The target is a bacterial transcriptional regulator of the BadM/Rrf2 family.

Target sequence: MVITRATEYAIRAILYMAKFPPGEIILKKDICRTQGVTPAFLTKIFQPLVRAGIVGSQRGVGGGFYLNRPPQQISLYDIYREEEDPLLINTCLGDKGCCERDDFCPVHQAWQQVRRGMIETLKQYDFARLAQEEQSNLNRLMAGLAGQPAAARHSCPVDVSQGS

The starting design was a helical minibinder of 84 residues: GLLRALRRKIRRIPDPRVRRRFLELMRELRRARSPREMLEAALRFDDHLDEVKDANRGDPEVLRILDAVESAEVDVFFEAHDNQ

Modelled complex:
């Protein structure tokens, strides 16, 4: 199972917005430039989040998007459920009648437990926690770079192009 | 293709100055050689679309045409994201 590009960019955009005070309007162009998405794509991927009341929008010059809930009340699962089809794991977890054995199949129940575990895990990550963890990770990265010799700061040892 | 569909929607715009600017912006999108150039061209396209919608908020027929242009633009950029 792989999340869609729409979900991936929606998560990145919401995480960026979570770094600002709740309810602050963030310009559409600023989200687009920082996340590398076009305005039309951003508007499209945010539509389900607007309908769900997770994101608010403001039209016109100086318009943009804002979080309509505190980031502590928005989880990865909240984004996933609005952007993706239901998590199936296996086709037998689809609509009734997908498998004739659904009523008595012990493997079907095992797949249901896996799905529940994945959903519960996604619910444990809210965007306030994610924003704090990102900031902490960046702080540790920057402290490590400042303590290293300049030669050790090269990004990848296999980059043999030498910049040209 | 999707670019031809976008051009077809743009040509329905009644004001020839508005049409000409959109067609110019569409050419900038086609000439973009990097993700950054594509993004900046898309931002200029969106700015023009917003300006024209605002100038025509009293004309439902023109707004309907502009909504079709916006939808066609979305289709182009969704394909670009999938293929890149």
């Amino acid at each position: 199972m792989v999340i869609t590009r729409a979900t991936e960019y929606a998560i990145r955009a919401i995480l960026y917005m979570a770094k600002f005070p709740p309810g602050e309007i963030i310009l559409k162009k600023d989200i687009c430039r920082t996340q590398g998405v076009t305005p039309a794509f951003l508007t499209k991927i945010f539509q389900p989040l607007v309908r769900a009341g997770i994101v608010g929008s403001q039209r016109g010059v100086g318009g943009g998007f804002y979080l309509n809930r505190p980031p502590q009340q928005i989880s990865l699962y909240d984004i996933y459920r609005e952007e993706e089809d239901p998590l199936l794991i296996n086709t037998c977890l689809g609509d009734k009648g997908c498998c004739e054995r659904d009523d008595f199949c012990p493997v079907h129940q095992a797949w249901q437990q896996v799905r529940r575990g994945m959903i519960e895990t996604l619910k444990q990550y809210d965007f306030a926690r994610l924003a704090q963890e990102e900031q902490s990770n960046l702080n540790r990265l920057m402290a490590g770079l400042a303590g290293q010799p300049a030669a050790a700061r090269h990004s990848c040892p296999v980059d043999v192009s030498q910049g040209s | 293709g999707l670019l031809r569909a976008l051009r077809r929607k743009i040509r329905r715009i009644p004001d020839p100055r508005v049409r000409r600017r959109f067609l110019e912006l569409m050419r900038e999108l086609r000439r973009a050689r990097s993700p950054r150039e594509m993004l900046e061209a898309a931002l200029r396209f969106d700015d023009h679309l917003d300006e024209v919608k605002d100038a025509n908020r009293g004309d439902p027929e023109v707004l309907r045409i502009l909504d079709a242009v916006e939808s066609a633009e979305v289709d182009v950029f969704f394909e670009a994201h999938d293929n890149q």

The site lay mostly on helices of the target. A basic patch of Lys28, Lys29 and Arg33 surrounded Cys32, and a short loop led through Thr38 to Pro39, Ala40, Phe41 and Lys44, with Arg5 nearby. The binder's third helix covered the basic patch, while its fourth lay across Ala40, Phe41 and Lys44. All structures and effects on binding described here were computed, and none was measured. Each round was compared with the best design so far, called the reference.

## Round 1: D46I

Binding was predicted to suffer with D46I. On the binder's third helix, Asp46 had formed a salt bridge with the target's Lys28 and rested against Pro39. The isoleucine variant could not be placed reliably on the target, plausibly because a hydrocarbon side chain offers the lysine no countercharge.

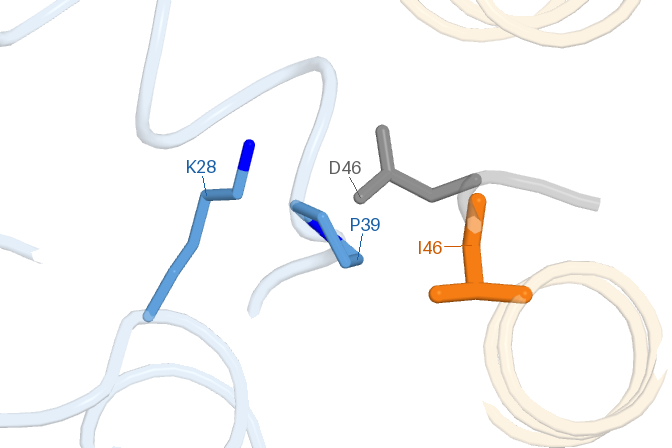
D46I beside the target's Lys28 and Pro39, with the old side chain gray, the new one orange and target residues blue. Throughout, dashed lines are the polar contacts of just the one model drawn; a bond that most other predictions lack is treated as absent in the text.

## Round 2: L43E

In silico, L43E lowered affinity. The binder's Leu43, also on the third helix, had nestled among the target's Lys29, Arg33 and Pro39, and with glutamate there no convincing complex emerged. Despite its basic neighbors, this spot probably presents a greasy surface, made of the proline ring and the aliphatic stems of lysine and arginine.

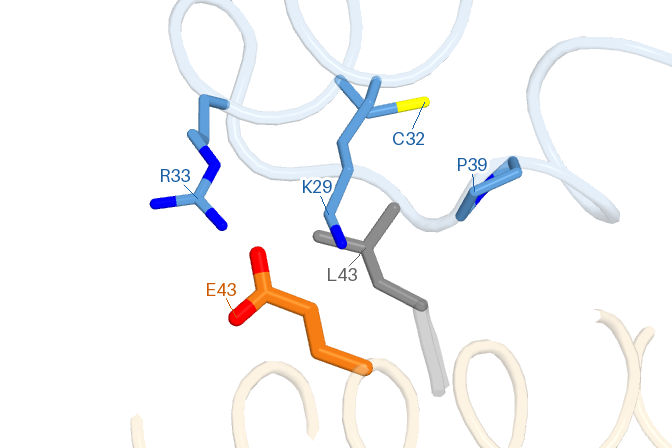
L43E among the target's Lys29, Cys32, Arg33 and Pro39.

## Round 3: L39S

The predicted binding outlook for L39S was negative. One turn before Leu43, the binder's Leu39 had covered the target's Cys32 and Arg33. Serine left the binding mode uncertain, presumably being too short and polar to cover that surface.

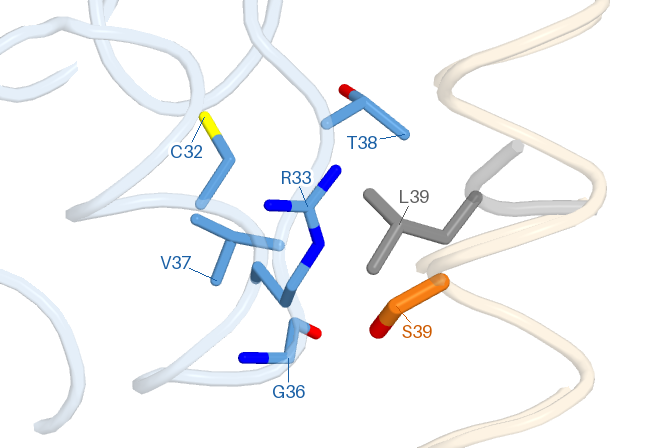
L39S near the target's Cys32, Arg33 and Gly36 to Thr38.

## Round 4: A42F and D46V

With A42F and D46V together, modelled binding suffered. The binder's Ala42 had sat against the target's Thr38, where a phenyl ring may not fit, and valine removed the charge that paired with the target's Lys28. No dependable arrangement was found, and either swap could have been responsible.

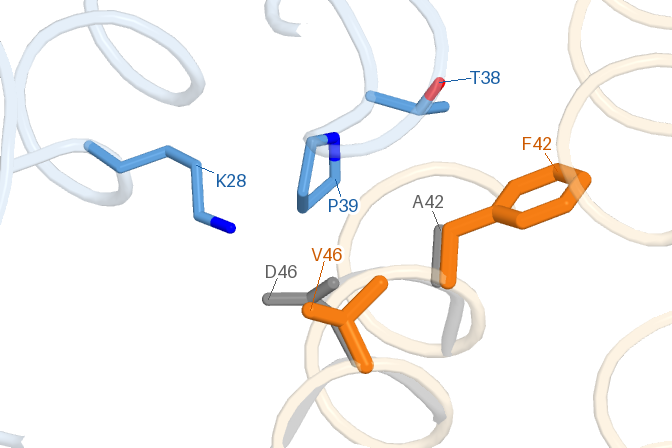
A42F and D46V overlaid on the reference pose, with the target's Lys28, Thr38 and Pro39.

## Round 5: L43P

L43P was computed to lower affinity. It removed the leucine that lay against the target's Lys29, Arg33 and Pro39, and the binder no longer settled into a clear position. Proline lacks an amide hydrogen, so it may also have distorted the third helix.

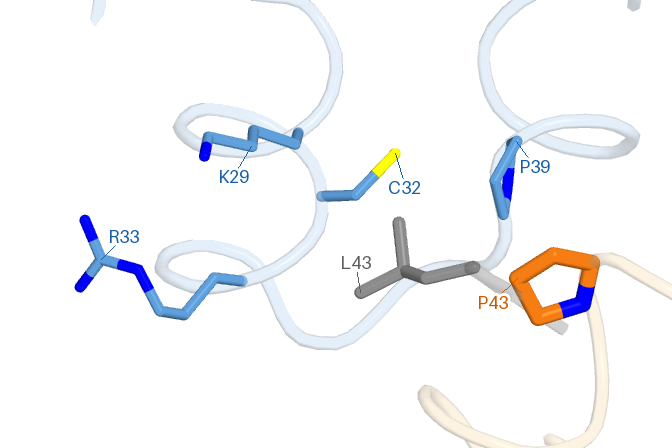
L43P with the target's Lys29, Cys32, Arg33 and Pro39.

## Round 6: E73D

For E73D the predicted outlook was positive, and this variant became the reference. On the binder's fourth helix, Glu73 had leaned on the target's Ala40, which the shorter aspartate only grazed. Elsewhere, the binder's Leu43 gained contact with the target's Cys32, and its His81 with the target's Val37. Trimming one methylene while keeping the charge may have let both helices seat better.

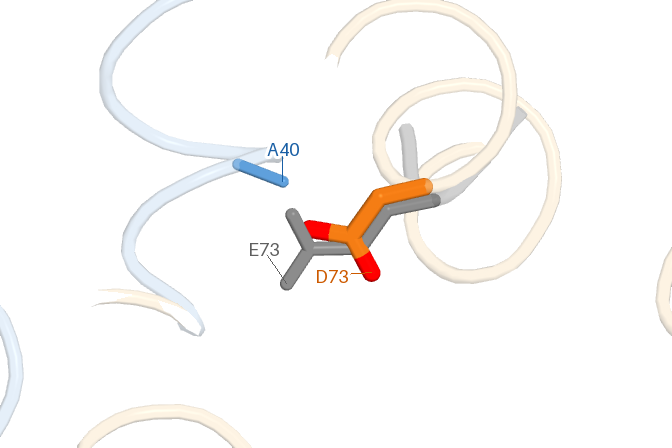
E73D next to the target's Ala40.

## Round 7: F78E

Predicted binding was essentially unaffected by F78E. On the fourth helix, Phe78 had lain against the target's Phe41 and Lys44. Glutamate gave up Phe41 but stayed against Lys44 and formed a salt bridge with it, apparently an even trade. The reference kept phenylalanine.

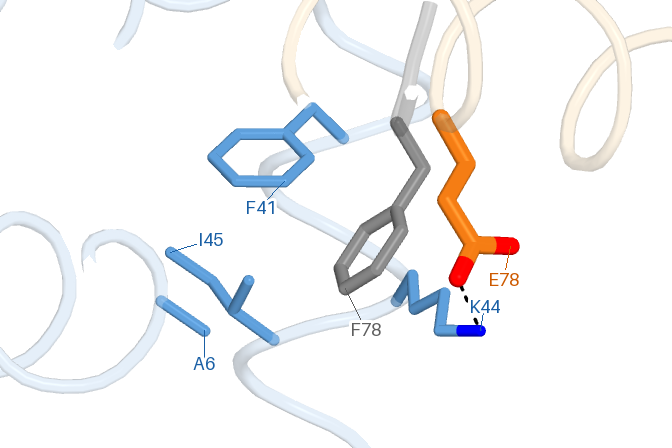
F78E with the target's Ala6, Phe41, Lys44 and Ile45.

## Round 8: L43Y and H81M

In silico, L43Y with H81M reduced affinity. The binder's Leu43 had fitted among the target's Lys29, Cys32, Arg33 and Pro39, while His81, late in the fourth helix, had met the target's Val37 and Phe41. The variant had no well-defined placement. Tyrosine may have been too bulky, but its effect could not be separated from methionine's.

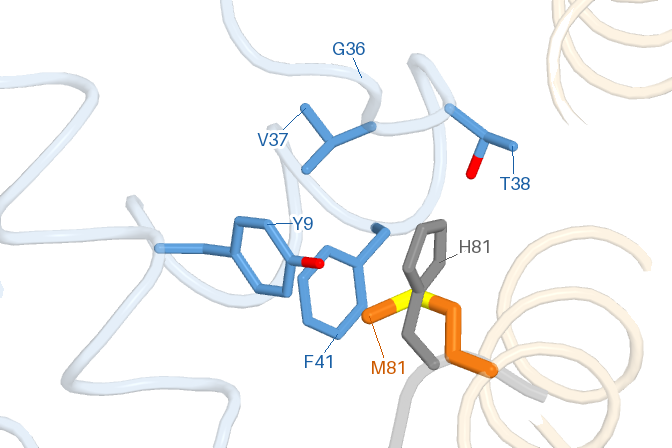
H81M overlaid on the reference pose, near the target's Tyr9, Val37 and Phe41.

## Round 9: L43E and Q84D

The computed outlook for L43E with Q84D was strongly negative. Gln84, the binder's last residue, had made a backbone hydrogen bond to the target's Arg5. No credible complex remained to show what became of it. Replacing the well-packed Leu43 with glutamate had already been unfavorable alone, though in a different reference, so the share due to Q84D stayed unclear.

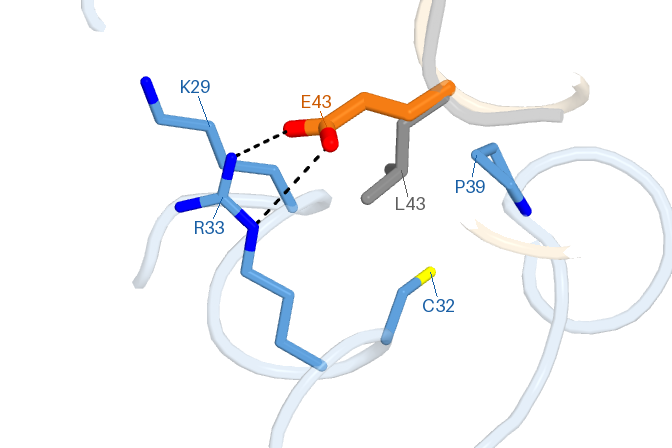
L43E facing the target's Lys29, Cys32, Arg33 and Pro39.

## Round 10: D50Q and D73L

Binding was predicted to suffer badly with D50Q and D73L. The binder's Asp50, on the third helix, had only brushed the target's Lys28, as Asp73 had the target's Ala40, yet the variant could not be positioned with any certainty. Such faint contacts do not explain the result. Losing two negative charges near a basic site is one possible cause.

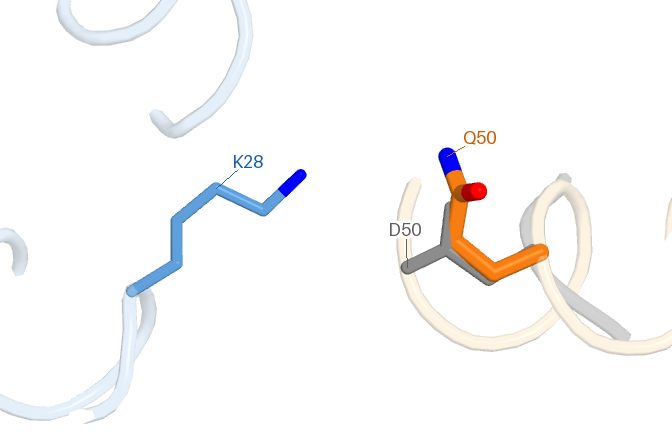
D50Q overlaid on the reference pose, beside the target's Lys28.

## Round 11: L43G and H81N

L43G with H81N sharply lowered computed affinity. Glycine removed the whole side chain that had filled the space beside the target's Cys32 and Pro39, and asparagine replaced the ring that had met its Val37 and Phe41. The binding mode became unclear. Lost packing and a less stable third helix could both have contributed.

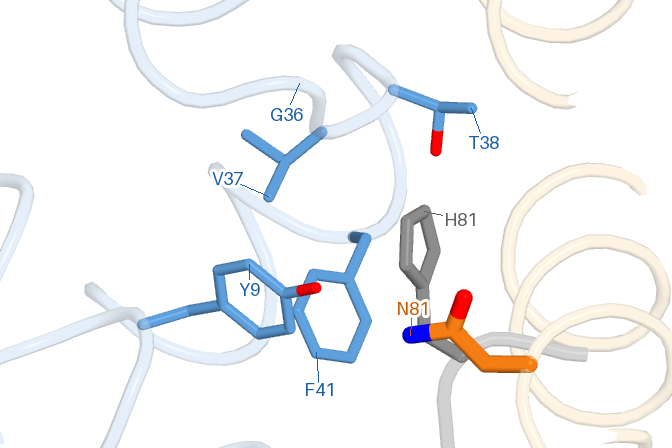
H81N overlaid on the reference pose, with the target's Tyr9, Val37 and Phe41.

## Round 12: F77G and H81L

The modelled outlook for F77G with H81L was positive, and both swaps entered the reference. The binder's Phe77 had rested on the target's Thr38, which glycine hardly reached. Leu81 kept histidine's contacts with the target's Val37 and Phe41, added packing against Arg5 and Tyr9, and made a backbone hydrogen bond to Arg5.

Along the same helix, the binder's Asp82 gained a salt bridge with Arg5 and its Asp73 settled onto the target's Ala40, although its Phe78 left the target's Lys44. The contacts suggest that leucine suited this largely nonpolar corner, but neither swap was tried alone.

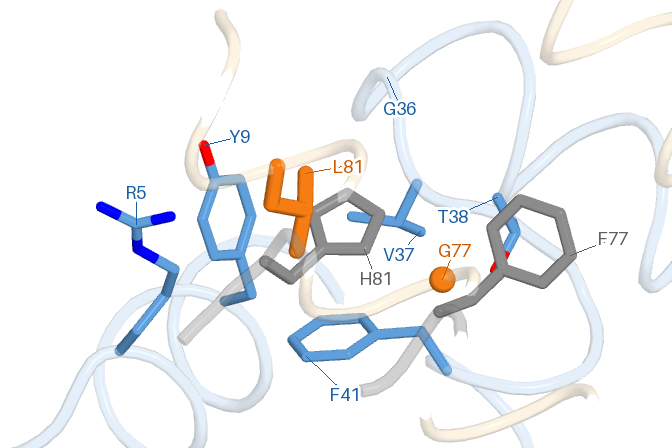
F77G and H81L with the target's Arg5, Tyr9, Val37, Thr38 and Phe41.

## Round 13: D73Y

With D73Y, predicted binding suffered. Tyrosine still lay against the target's Ala40, but the binder shifted, its Leu43 losing the target's Cys32 and its Leu81 losing the target's Val37. Making room for the ring seems to have cost packing on both helices.

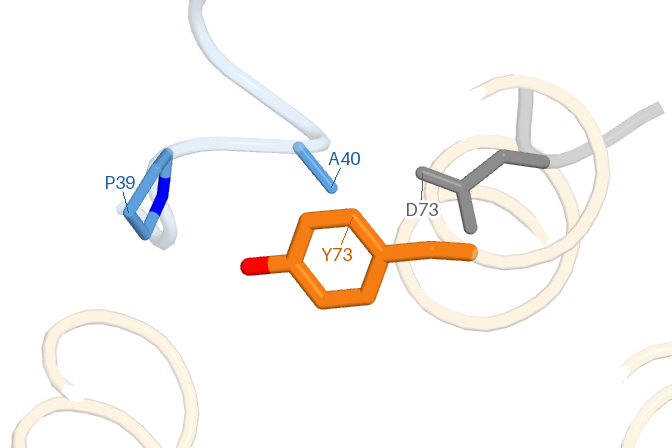
D73Y beside the target's Pro39 and Ala40.

## Round 14: D46A and D82N

In silico, D46A with D82N weakened affinity. The binder's Ala46 still touched the target's Pro39 but could not pair with Lys28, and its Asn82 kept only a glancing contact with the target's Arg5. The binder's Leu43 and Asp73 also came away from the target's Cys32 and Ala40, respectively. The two missing salt bridges were the likeliest cause, in unknown proportion.

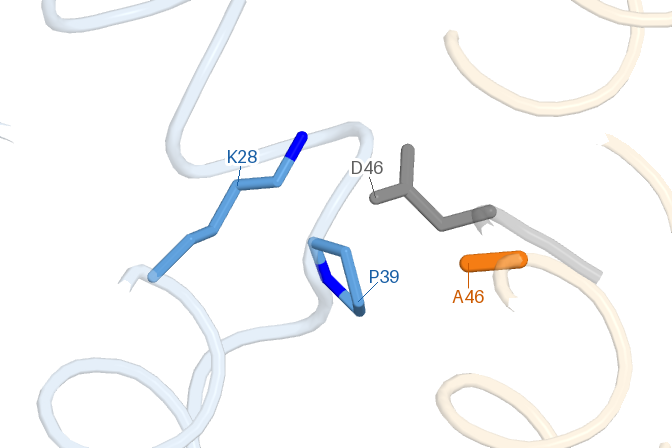
D46A with the target's Lys28 and Pro39.

## Round 15: D73K

The predicted outlook for D73K was strongly negative. The binder's Asp73 had sat against the target's Ala40, and with lysine there no trustworthy complex formed. Lysine adds length and brings positive charge toward an already basic surface, which may be why it fared worse than tyrosine.

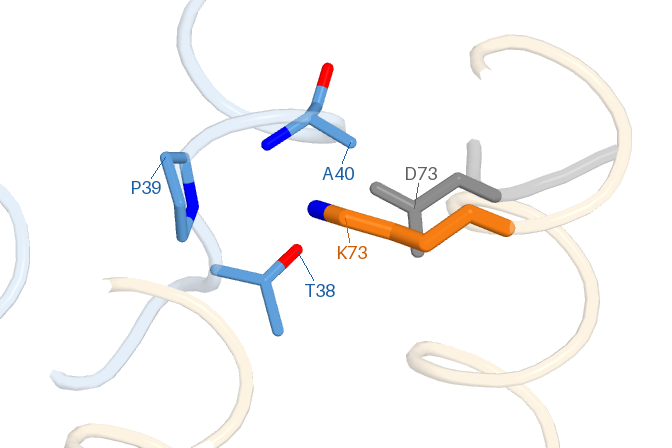
D73K overlaid on the reference pose, near the target's Thr38, Pro39 and Ala40.

## Round 16: D50E and V74A

Predicted binding improved greatly with D50E and V74A, and both were carried forward. In the reference, the binder's Asp50 by now formed a salt bridge with the target's Lys28. The longer glutamate kept it and reached a target loop, hydrogen bonding to the backbone of Gly60 and lying against Gly60 and Val61.

On the fourth helix, Ala74 retained valine's contacts with the target's Ala40 and Lys44, while the binder's Asp75 gained a salt bridge with Lys44. More reach on one helix and less bulk on the other may both have helped, though the round did not separate them.

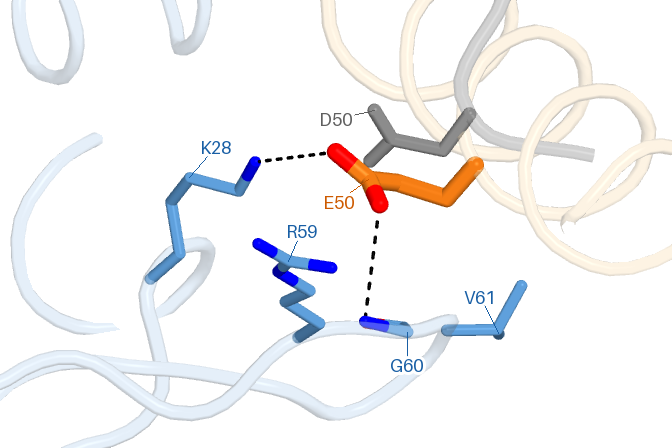
D50E with the target's Lys28, Arg59, Gly60 and Val61.

## Round 17: A74Y and D75E

A74Y with D75E was computed to lower affinity. The binder's Tyr74 added the target's Phe41 to alanine's contacts, but its Glu75 lost the salt bridge with the target's Lys44 and found no lasting partner. The binder's Glu50 also lost its hydrogen bond to the target's Gly60. The extra aromatic packing apparently did not repay these polar losses.

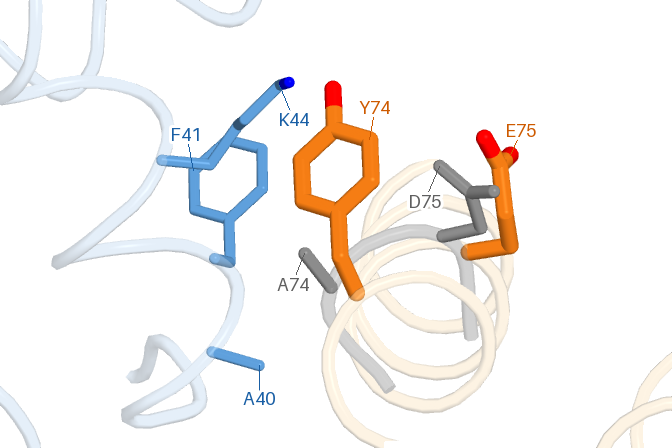
A74Y and D75E beside the target's Ala40, Phe41 and Lys44.

## Round 18: D46S and E70N

For D46S with E70N, the modelled outlook was strongly negative. The binder's Ser46 stayed against the target's Pro39 without bridging to Lys28, and the hydrogen bond from its Glu50 to the target's Gly60 disappeared. On the fourth helix, Glu70 had merely skimmed the target's Ala40 and Thr43, and asparagine skimmed only Ala40. The result fitted every other replacement of Asp46, although losing Glu70's charge may have added to it.

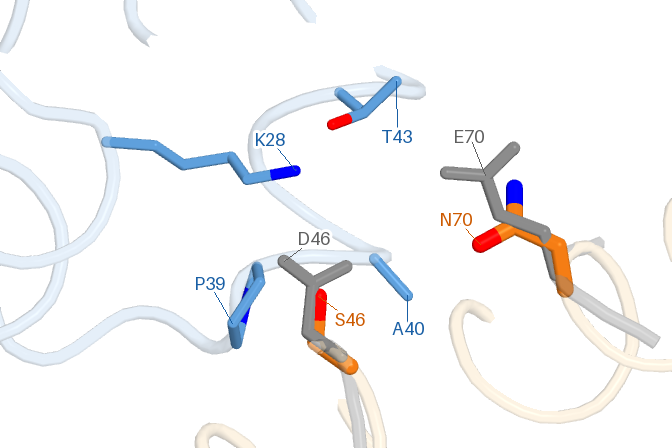
D46S and E70N with the target's Lys28, Pro39, Ala40 and Thr43.

## The best design and what the target favored

The best design was that of round 16, which carried D50E, E73D, V74A, F77G and H81L. Its interface was modelled with confidence, and it was predicted to bind far better than the start.

Final sequence: GLLRALRRKIRRIPDPRVRRRFLELMRELRRARSPREMLEAALRFDDHLEEVKDANRGDPEVLRILDAVESADADVGFEALDNQ

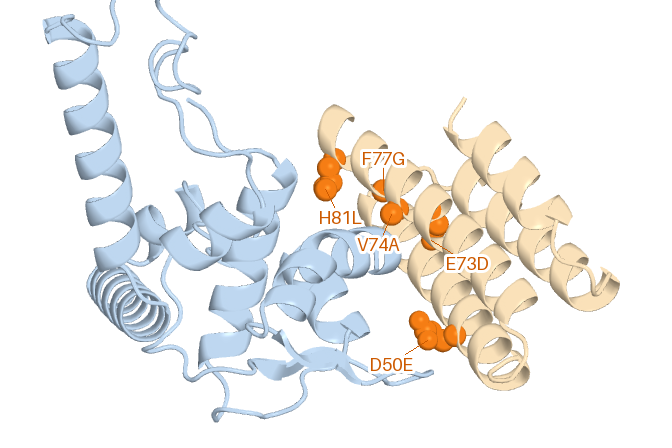
The whole final complex, with the target pale blue, the binder pale orange and side chains that differ from the start as orange spheres.

On the binder's third helix, the predictions favored leucines at 39 and 43 over the target's Cys32 and its neighbors, and two acids facing the target's Lys28: Asp46, and a Glu50 long enough to reach the Gly60 loop. The binder's Glu40, Ala42 and Glu51 completed this face against the target's Arg33, Thr38 and Val61, respectively, though none was varied alone.

On the fourth helix, they favored a short acid at 73 by the target's Ala40. Small residues at 74 and 77, and a leucine at 81 against the target's Tyr9 and Phe41, were each favored as part of a paired swap. Aspartates at 75 and 82 met the target's Lys44 and Arg5, while position 78 accepted either phenylalanine or glutamate.

The predictions argued against polar or helix-breaking replacements for the two third-helix leucines, a neutral residue at 46, and bulk or positive charge at 73. Overall, they favored a close nonpolar fit bordered by acids of a length to reach the target's lysines and arginines.